# Tuning a nanobody against the sulfurtransferase SufU

The target is the zinc-dependent sulfurtransferase SufU.

Target sequence: MQLDDLYRQVIMDHYQHPRNQGRIEGDALSIDMKNPTCGDEITLQLQIEDNIVKDVRFKGVGCSISMASASMMTEAIKGKTVEEALILSEEFRKMMKGEEVDDEELGDLESLAGVSKFPARIKCATLAWHAFERSAK

Starting nanobody sequence: EVQLLESGGGLVQPGGSLRLSCAASGRSISEFLMAWFRQAPGKERELVSEILQEGNTHYADSVKGRFTISRDNSKNTLYLQMNSLKPEDTAVYYCNALDLRRRDPSEYWGQGTLVTVSS

Folding the sequences together gives this model.
Amino acid sequence: MQLDDLYRQVIMDHYQHPRNQGRIEGDALSIDMKNPTCGDEITLQLQIEDNIVKDVRFKGVGCSISMASASMMTEAIKGKTVEEALILSEEFRKMMKGEEVDDEELGDLESLAGVSKFPARIKCATLAWHAFERSAK
Amino acid sequence: EVQLLESGGGLVQPGGSLRLSCAASGRSISEFLMAWFRQAPGKERELVSEILQEGNTHYADSVKGRFTISRDNSKNTLYLQMNSLKPEDTAVYYCNALDLRRRDPSEYWGQGTLVTVSS
């Protein structure tokens, strides 16, 4: 299997088999975000206890890139402190700009690196991260 | 290398319908994440709809229930059926093909077809 096929396979896996899709029963922060340029919409729910993201779920409608990014984000931030998750969010934003990043923390998110070359899709990839950032402030 | 050619645009009254076509040559559209974008004067280009290789579709909120994306792999053609058109749908519509399987992923655009919705 060539490396290029791996990128697509990871994106499609998260799109077709999203992690943490659904809702949190009980007490949770809930943030709705829309992509201002393409109509993607996500609801992000967070359960933060003692500065740790104890649970995170998402629902929504969106292009394949936005939904895969949301799935990858929820998997990556679950169990992290809010500060650790915000650092990861900044690394992801740097990757979308084509900047050097510490890719050890990114995991599956590296599959989205090529999106930085497609300005029309960058907002798709960042929607869930903006929702997280708003909820954590 | 792939070439994309849109057709089917034109002038239509509010409430009318148009069907856009995007004929592809060079490579099969089955290799790509296919999409329609549009750009109204003075605005950023926006995603209208996309269709995945498996047939799953996505629509911008502004067009849901009115527009239908589809494709015919045997004719190597992507379609956008636009019903209940509104003046807000006036834009140049672009066909887009995105190949995420490559280490150096590639994107292709058509030249666009103009849709004008006016009395």
């Amino acid at each position: 299997m060539q490396l290029d096929d791996l990128y697509r396979q990871v994106i499609m896996d998260h799109y077709q088999h999203p992690r943490n899709q659904g809702r949190i029963e009980g007490d949770a922060l809930s943030i709705d975000m829309k992509n201002p340029t393409c109509g993607d919409e996500i609801t992000l729910q967070l359960q933060i206890e003692d500065n740790i993201v104890k649970d995170v779920r998402f629902k929504g409608v969106g292009c394949s890139i936005s939904m895969a990014s949301a799935s990858m984000m929820t998997e990556a931030i679950k169990g992290k402190t809010v500060e650790e998750a915000l650092i990861l969010s900044e690394e992801f934003r740097k990757m979308m700009k084509g900047e050097e990043v510490d890719d050890e923390e990114l995991g599956d998110l590296e599959s989205l690196a090529g999106v930085s070359k497609f300005p029309a899709r960058i907002k798709c990839a960042t929607l869930a991260w903006h929702a997280f950032e708003r909820s954590a402030k | 290398e792939v070439q994309l050619l849109e057709s089917g645009g034109g002038l239509v009254q509010p409430g009318g319908s148009l069907r856009l076509s995007c004929a592809a040559s060079g490579r099969s559209i089955s290799e790509f994440l296919m999409a329609w974008f549009r750009q109204a004067p003075g605005k950023e280009r926006e995603l209208v709809s996309e269709i995945l290789q498996e047939g799953n579709t996505h629509y911008a909120d502004s067009v849901k229930g009115r527009f239908t994306i589809s494709r015919d792999n045997s004719k190597n053609t992507l379609y956008l059926q636009m019903n209940s058109l509104k003046p807000e749908d006036t834009a140049v519509y672009y066909c887009n093909a995105l190949d995420l399987r490559r280490r150096d992923p590639s994107e292709y655009w058509g030249q666009g077809t103009l849709v004008t919705v006016s009395s």

All structures and effects on binding described here are computed by a model, not measured.

## CDR3 beside the target's D4 and R8

The first candidate carries two mutations in the nanobody's CDR3, R101E and R103N (numbering is sequential along each chain). In the starting design, R101 sits near the target's R8, which is also positive, and R103 hydrogen bonds through its backbone to the target's D4.

The pair is predicted to leave binding about the same, so the starting design stays. E101 forms a salt bridge with R8, N103 adds a hydrogen bond to D4, and framework residue E46 meets the target's T37. However, E101 also lies near the target's acidic D4 and D5, so the charge reversal may simply trade one repulsion for another.

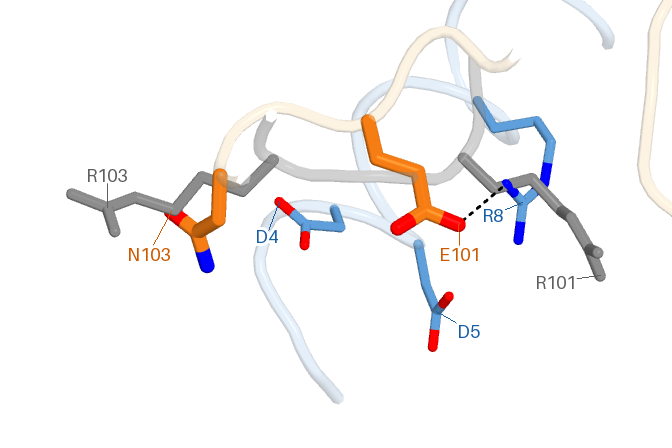
R101E and R103N beside the target's D4, D5 and R8, with old side chains in gray, new ones in orange and target residues in blue. In every panel, a dashed line is a polar contact in that particular model; some don't hold up in repeat predictions, and the text doesn't count them.

## CDR2 at the target's G62 and C63, and the CDR3 contacts

The next candidate combines H58Y in CDR2 with S106A in CDR3. H58 rests against the target's G62 and C63 and hydrogen bonds to the G62 backbone, while S106 only grazes the target's F118.

This combination is predicted to improve binding and becomes the best design so far. Y58 still covers G62 and C63 but now hydrogen bonds to the target's D40. Elsewhere, the binder's L47 and L100 lose contact with the target's C38 and I65, respectively, and its D61 is no longer near the like-charged target residue E41. Since A106 remains peripheral, the longer reach of tyrosine is a plausible explanation, although neither mutation is made alone.

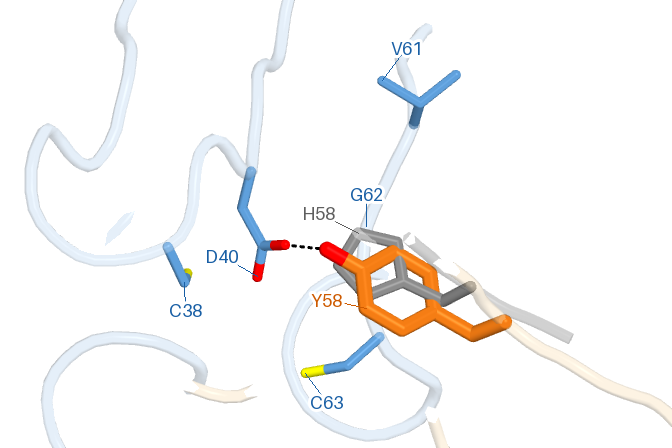
H58Y with the target's C38, D40, V61, G62 and C63.

Starting from that design, Y58S replaces the tyrosine that spans the target's G62, C63 and D40 with a serine.

By the model, this candidate is less likely to bind, and Y58 stays. S58 hardly reaches G62 and C63, and the bond to D40 is gone. A hydroxyl alone seems insufficient without a ring to position it and cover the surface beneath.

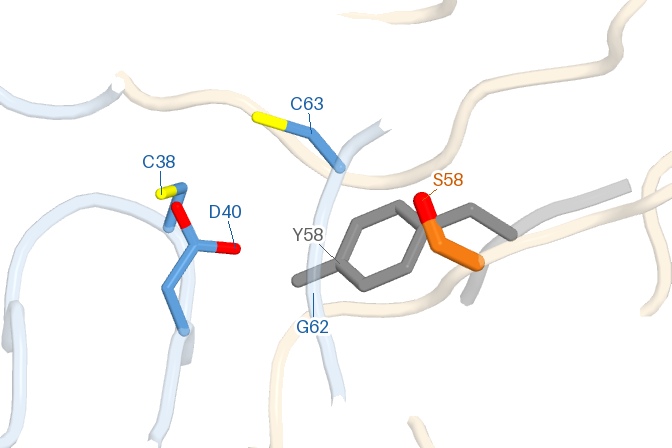
Y58S with the target's C38, D40, G62 and C63.

Another candidate pairs Y58S with R103N. Y58 holds the contacts just described, whereas R103 at this stage only brushes the target's D4.

The two mutations are predicted to impair binding and are dropped. The model cannot place this nanobody reliably, so there are no new contacts to interpret. The result agrees with Y58S alone, and R103N does not rescue it.

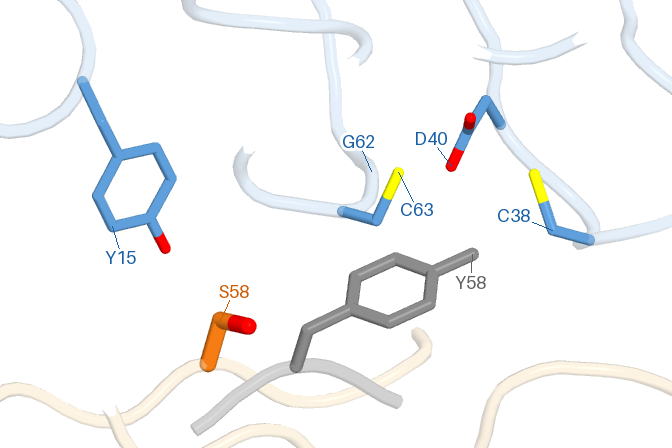
Y58S, from the candidate that also carries R103N, with the target's Y15, C38, D40, G62 and C63.

In CDR3, R101S shortens an arginine that, in the best design so far, lies against the target's D4.

The model finds this nanobody more likely to bind, and R101S is carried forward with H58Y and S106A. S101 makes only glancing contact with D4, while the neighboring L100 now leans on the target's R8. A small, neutral, polar residue may suit this patch of mixed charge, letting the loop settle near both D4 and R8.

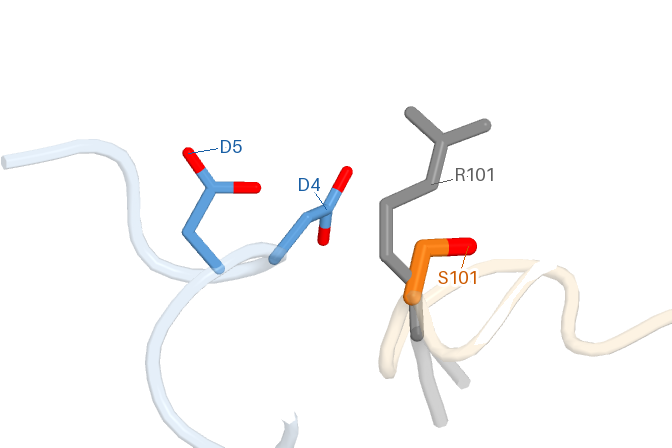
R101S beside the target's D4 and D5.

Y58L and R102S are then tried together. In the updated complex, Y58 hydrogen bonds to the target's C38 backbone as well as D40, and still covers G62 and C63. R102, in CDR3, shares a backbone-to-backbone hydrogen bond with the target's D4, and both lies against and hydrogen bonds to its Y7.

This candidate is far less likely to bind, by the model, and is set aside. No dependable binding geometry emerges. Leucine cannot supply the tyrosine's hydrogen bonds, and serine is probably too short to lie along Y7, so either mutation or both could be responsible.

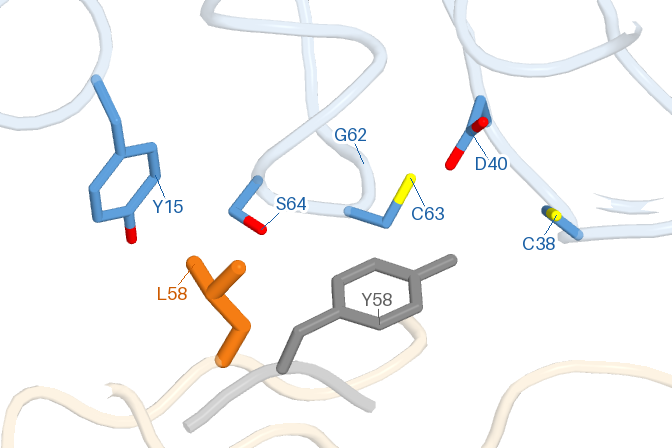
Y58L with the target's Y15, C38, D40, G62, C63 and S64.

## Around the target's F118, R121 and D40

L98F enlarges a CDR3 leucine that nestles against the target's F118 and R121.

The mutation is predicted to impair binding severely, so L98 is retained. The model gives no trustworthy arrangement for the complex. An aromatic ring beside F118 can look attractive, but phenylalanine is larger and flatter than leucine and may not fit the space.

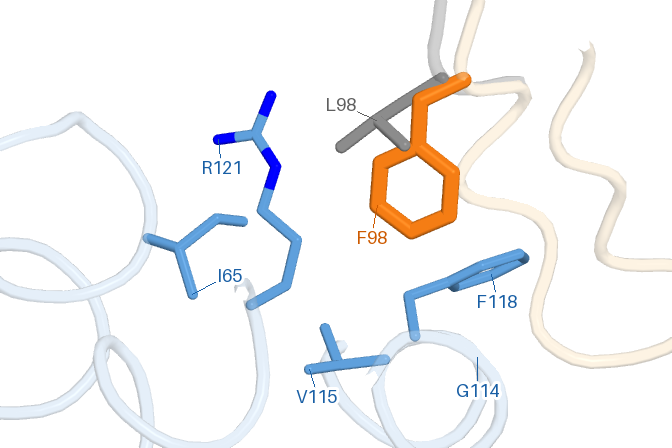
L98F among the target's I65, G114, V115, F118 and R121.

The following candidate combines Y58R with L98A. It changes both the tyrosine bonded to the target's C38 and D40 and the leucine touching its F118 and R121.

By the model, binding becomes much less likely, and neither mutation is kept. The nanobody's placement is uncertain. Alanine would probably leave a gap beside F118, and arginine lacks the tyrosine's ring, but this candidate cannot separate the two effects.

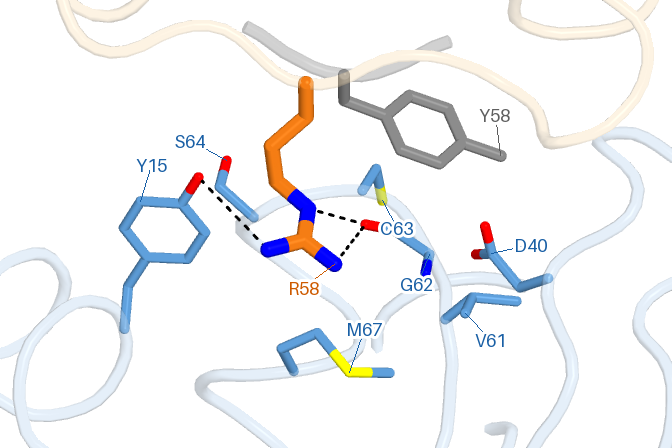
Y58R, from the candidate that also carries L98A, with target residues including Y15, D40, G62 and C63.

Y58R is next made alone, leaving L98 in place and replacing only the ring that lies over the target's G62 and C63.

It too is predicted to impair binding greatly and is discarded. Again the model settles on no clear complex. Arginine at 58 is thus enough for a large predicted loss, even with the acidic D40 nearby. The site appears to favor the shape and hydrogen bonding of tyrosine over a complementary charge.

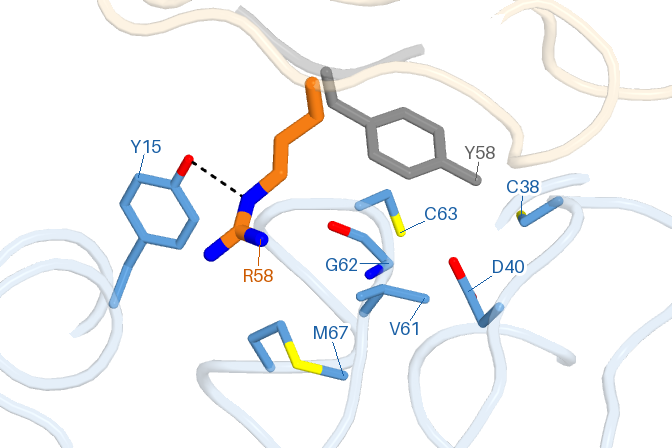
Y58R with target residues including Y15, C38, D40, G62 and C63.

## CDR2 and CDR3 along the target's helices and loops

N56K in CDR2 comes together with P105A in CDR3. N56 rests on the target's Y15, and P105 sits against its G114 and F118.

The model rates this candidate far less likely to bind, and both original residues stay. K56 still touches Y15, but A105 keeps only the contact with G114. The binder's E54 also loses its salt bridge to the target's R8 and its contact with M12, and L98 parts from the target's R121. Losing the rigid proline or adding a charged lysine could each have shifted the loops.

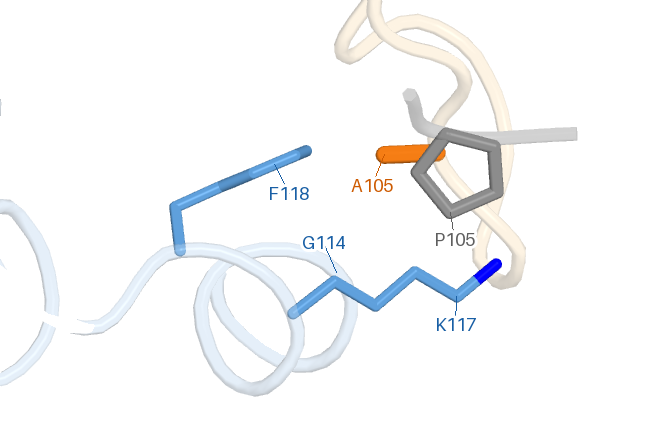
P105A beside the target's G114, K117 and F118.

Q53L puts a hydrophobic side chain in place of a CDR2 glutamine that lies along the target's R8.

The change is predicted to impair binding sharply and is not kept. L53 still touches R8, and the binder's P105 gains contact with the target's K117, but L100 and framework residue W109 lose their contacts with the target's F118 and A120. A side chain able to accept a hydrogen bond may be a better neighbor for arginine, though the local contacts do not explain so large an effect.

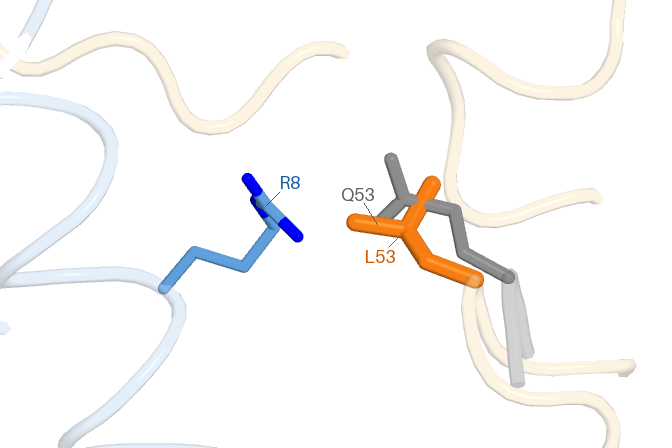
Q53L beside the target's R8.

S101A removes the hydroxyl from the CDR3 serine that lightly touches the target's D4.

The resulting nanobody is less likely to bind, by the model, so S101 remains. A101 sits more closely against D4 and the binder's Q53 gains a hydrogen bond to the target's R8, but L100 loses the R8 contact that arrived with serine. Small size alone therefore seems insufficient at 101, and polarity may help the loop sit well.

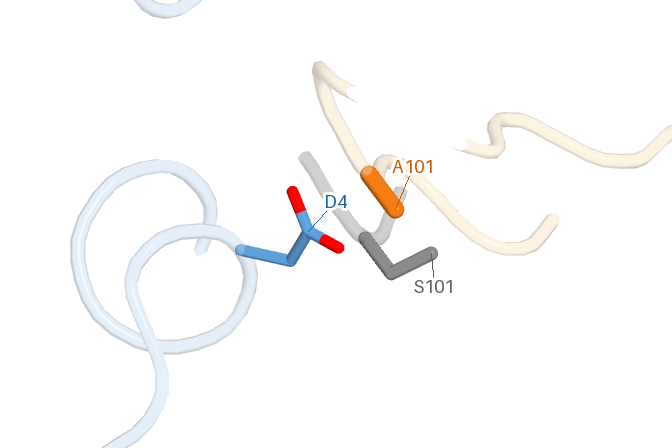
S101A beside the target's D4.

With Y58V, a short, branched side chain replaces the tyrosine that bonds to the target's C38 and D40 and covers G62 and C63.

Valine is predicted to impair binding heavily, and the tyrosine is kept. The modelled complex is too uncertain to read. Like serine and arginine, valine presumably cannot offer a flat surface with a hydrogen bonding group at its far end.

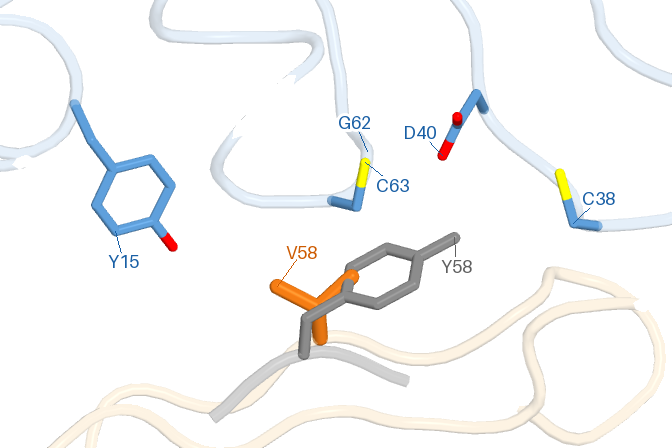
Y58V with the target's Y15, C38, D40, G62 and C63.

Also in CDR2, L52T exchanges a leucine touching the target's M12, Y15 and S64 for a smaller, more polar threonine.

This candidate is far more likely to bind, by the model, and becomes the best design so far. T52 itself touches only M12, and the binder's E54 loses its contact with that residue. However, Q53 now hydrogen bonds to the target's R8, and N56 to its Q16. Less bulk at 52 may let these neighbors meet the target's helix at a better angle.

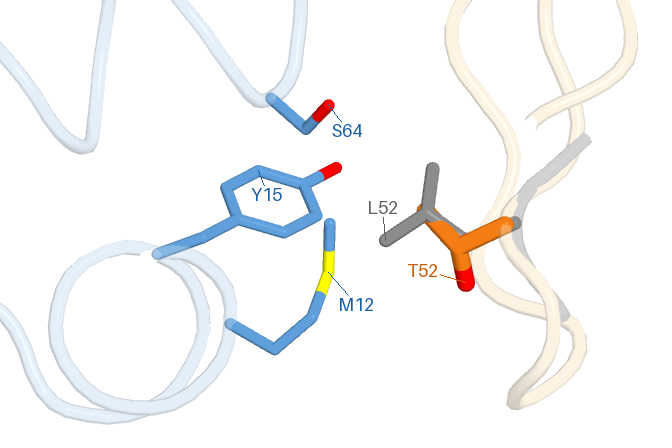
L52T with the target's M12, Y15 and S64.

## CDR3 and CDR1 facing the target's R121

On the design that now includes T52, L98D introduces a negative charge where leucine contacts the target's F118 and R121.

The mutation is predicted to impair binding drastically and is dropped. The model finds no convincing placement, so nothing supports a salt bridge with R121. Aspartate would be costly to bury beside F118, and together with the phenylalanine and alanine candidates this suggests a need for a medium-sized hydrophobic residue.

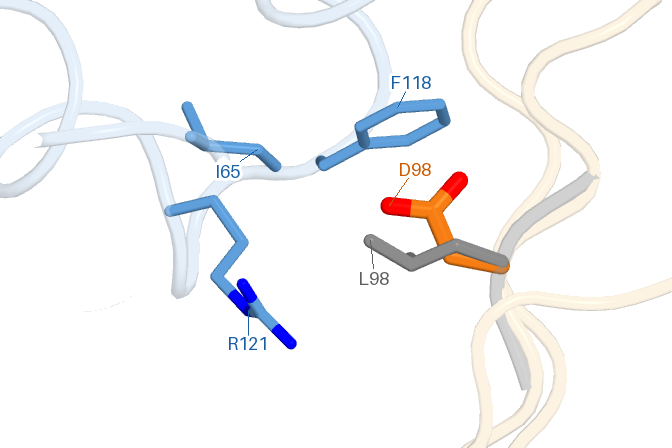
L98D, laid onto the earlier design's pose, with the target's I65, F118 and R121.

In CDR1, A35P replaces an alanine that only just reaches the target's R121.

By the model, proline makes binding much less likely, and A35 stays. P35 has the same marginal contact and the binder's E54 regains the target's M12, but framework residues L47 and W109 lose their contacts with the target's R121 and A120. Proline restricts the backbone and lacks an amide hydrogen, so it may distort the strand that supports this face of the nanobody.

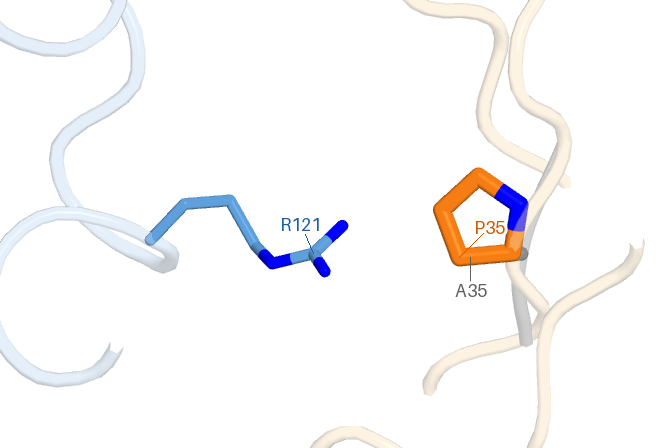
A35P beside the target's R121.

## The whole interface

The best design overall carries L52T, H58Y, R101S and S106A. By the model, it is far more likely to bind than the starting nanobody, and its interface is predicted with confidence.

Final sequence: EVQLLESGGGLVQPGGSLRLSCAASGRSISEFLMAWFRQAPGKERELVSEITQEGNTYYADSVKGRFTISRDNSKNTLYLQMNSLKPEDTAVYYCNALDLSRRDPAEYWGQGTLVTVSS

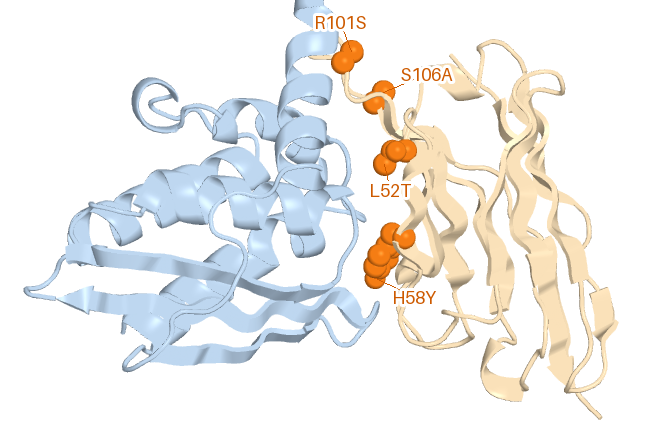
The whole final complex, with the target in pale blue, the binder in pale orange and the side chains of L52T, H58Y, R101S and S106A as orange spheres.

In CDR2, the predictions favor tyrosine at 58, with its ring over the target's G62 and C63 and its hydroxyl reaching C38 and D40. They also favor a compact threonine at 52, with polar Q53, E54 and N56 engaging the target's R8, Y15 and Q16. The binder's E50 bonds to the target's S64 and R121, while framework residues F37 and W109 meet A120 and E44 pairs with K123, though no candidate tests these positions.

In CDR3, the predictions favor leucine at 98, which joins L100, P105 and E107 around the target's F118. At 101 they prefer a small, polar serine, with R102 and R103 alongside it contacting the target's D4.

They argue against replacing the ring at 58 with a small, aliphatic or positive side chain, changing size or charge at 98, and placing leucine at 53, alanine at 101 or proline at 35. R102S, N56K and P105A warrant caution too, although each is seen only alongside another mutation. At 58 and 98, predicted binding to SufU appears to depend more on a side chain's fit than on matching a nearby charge.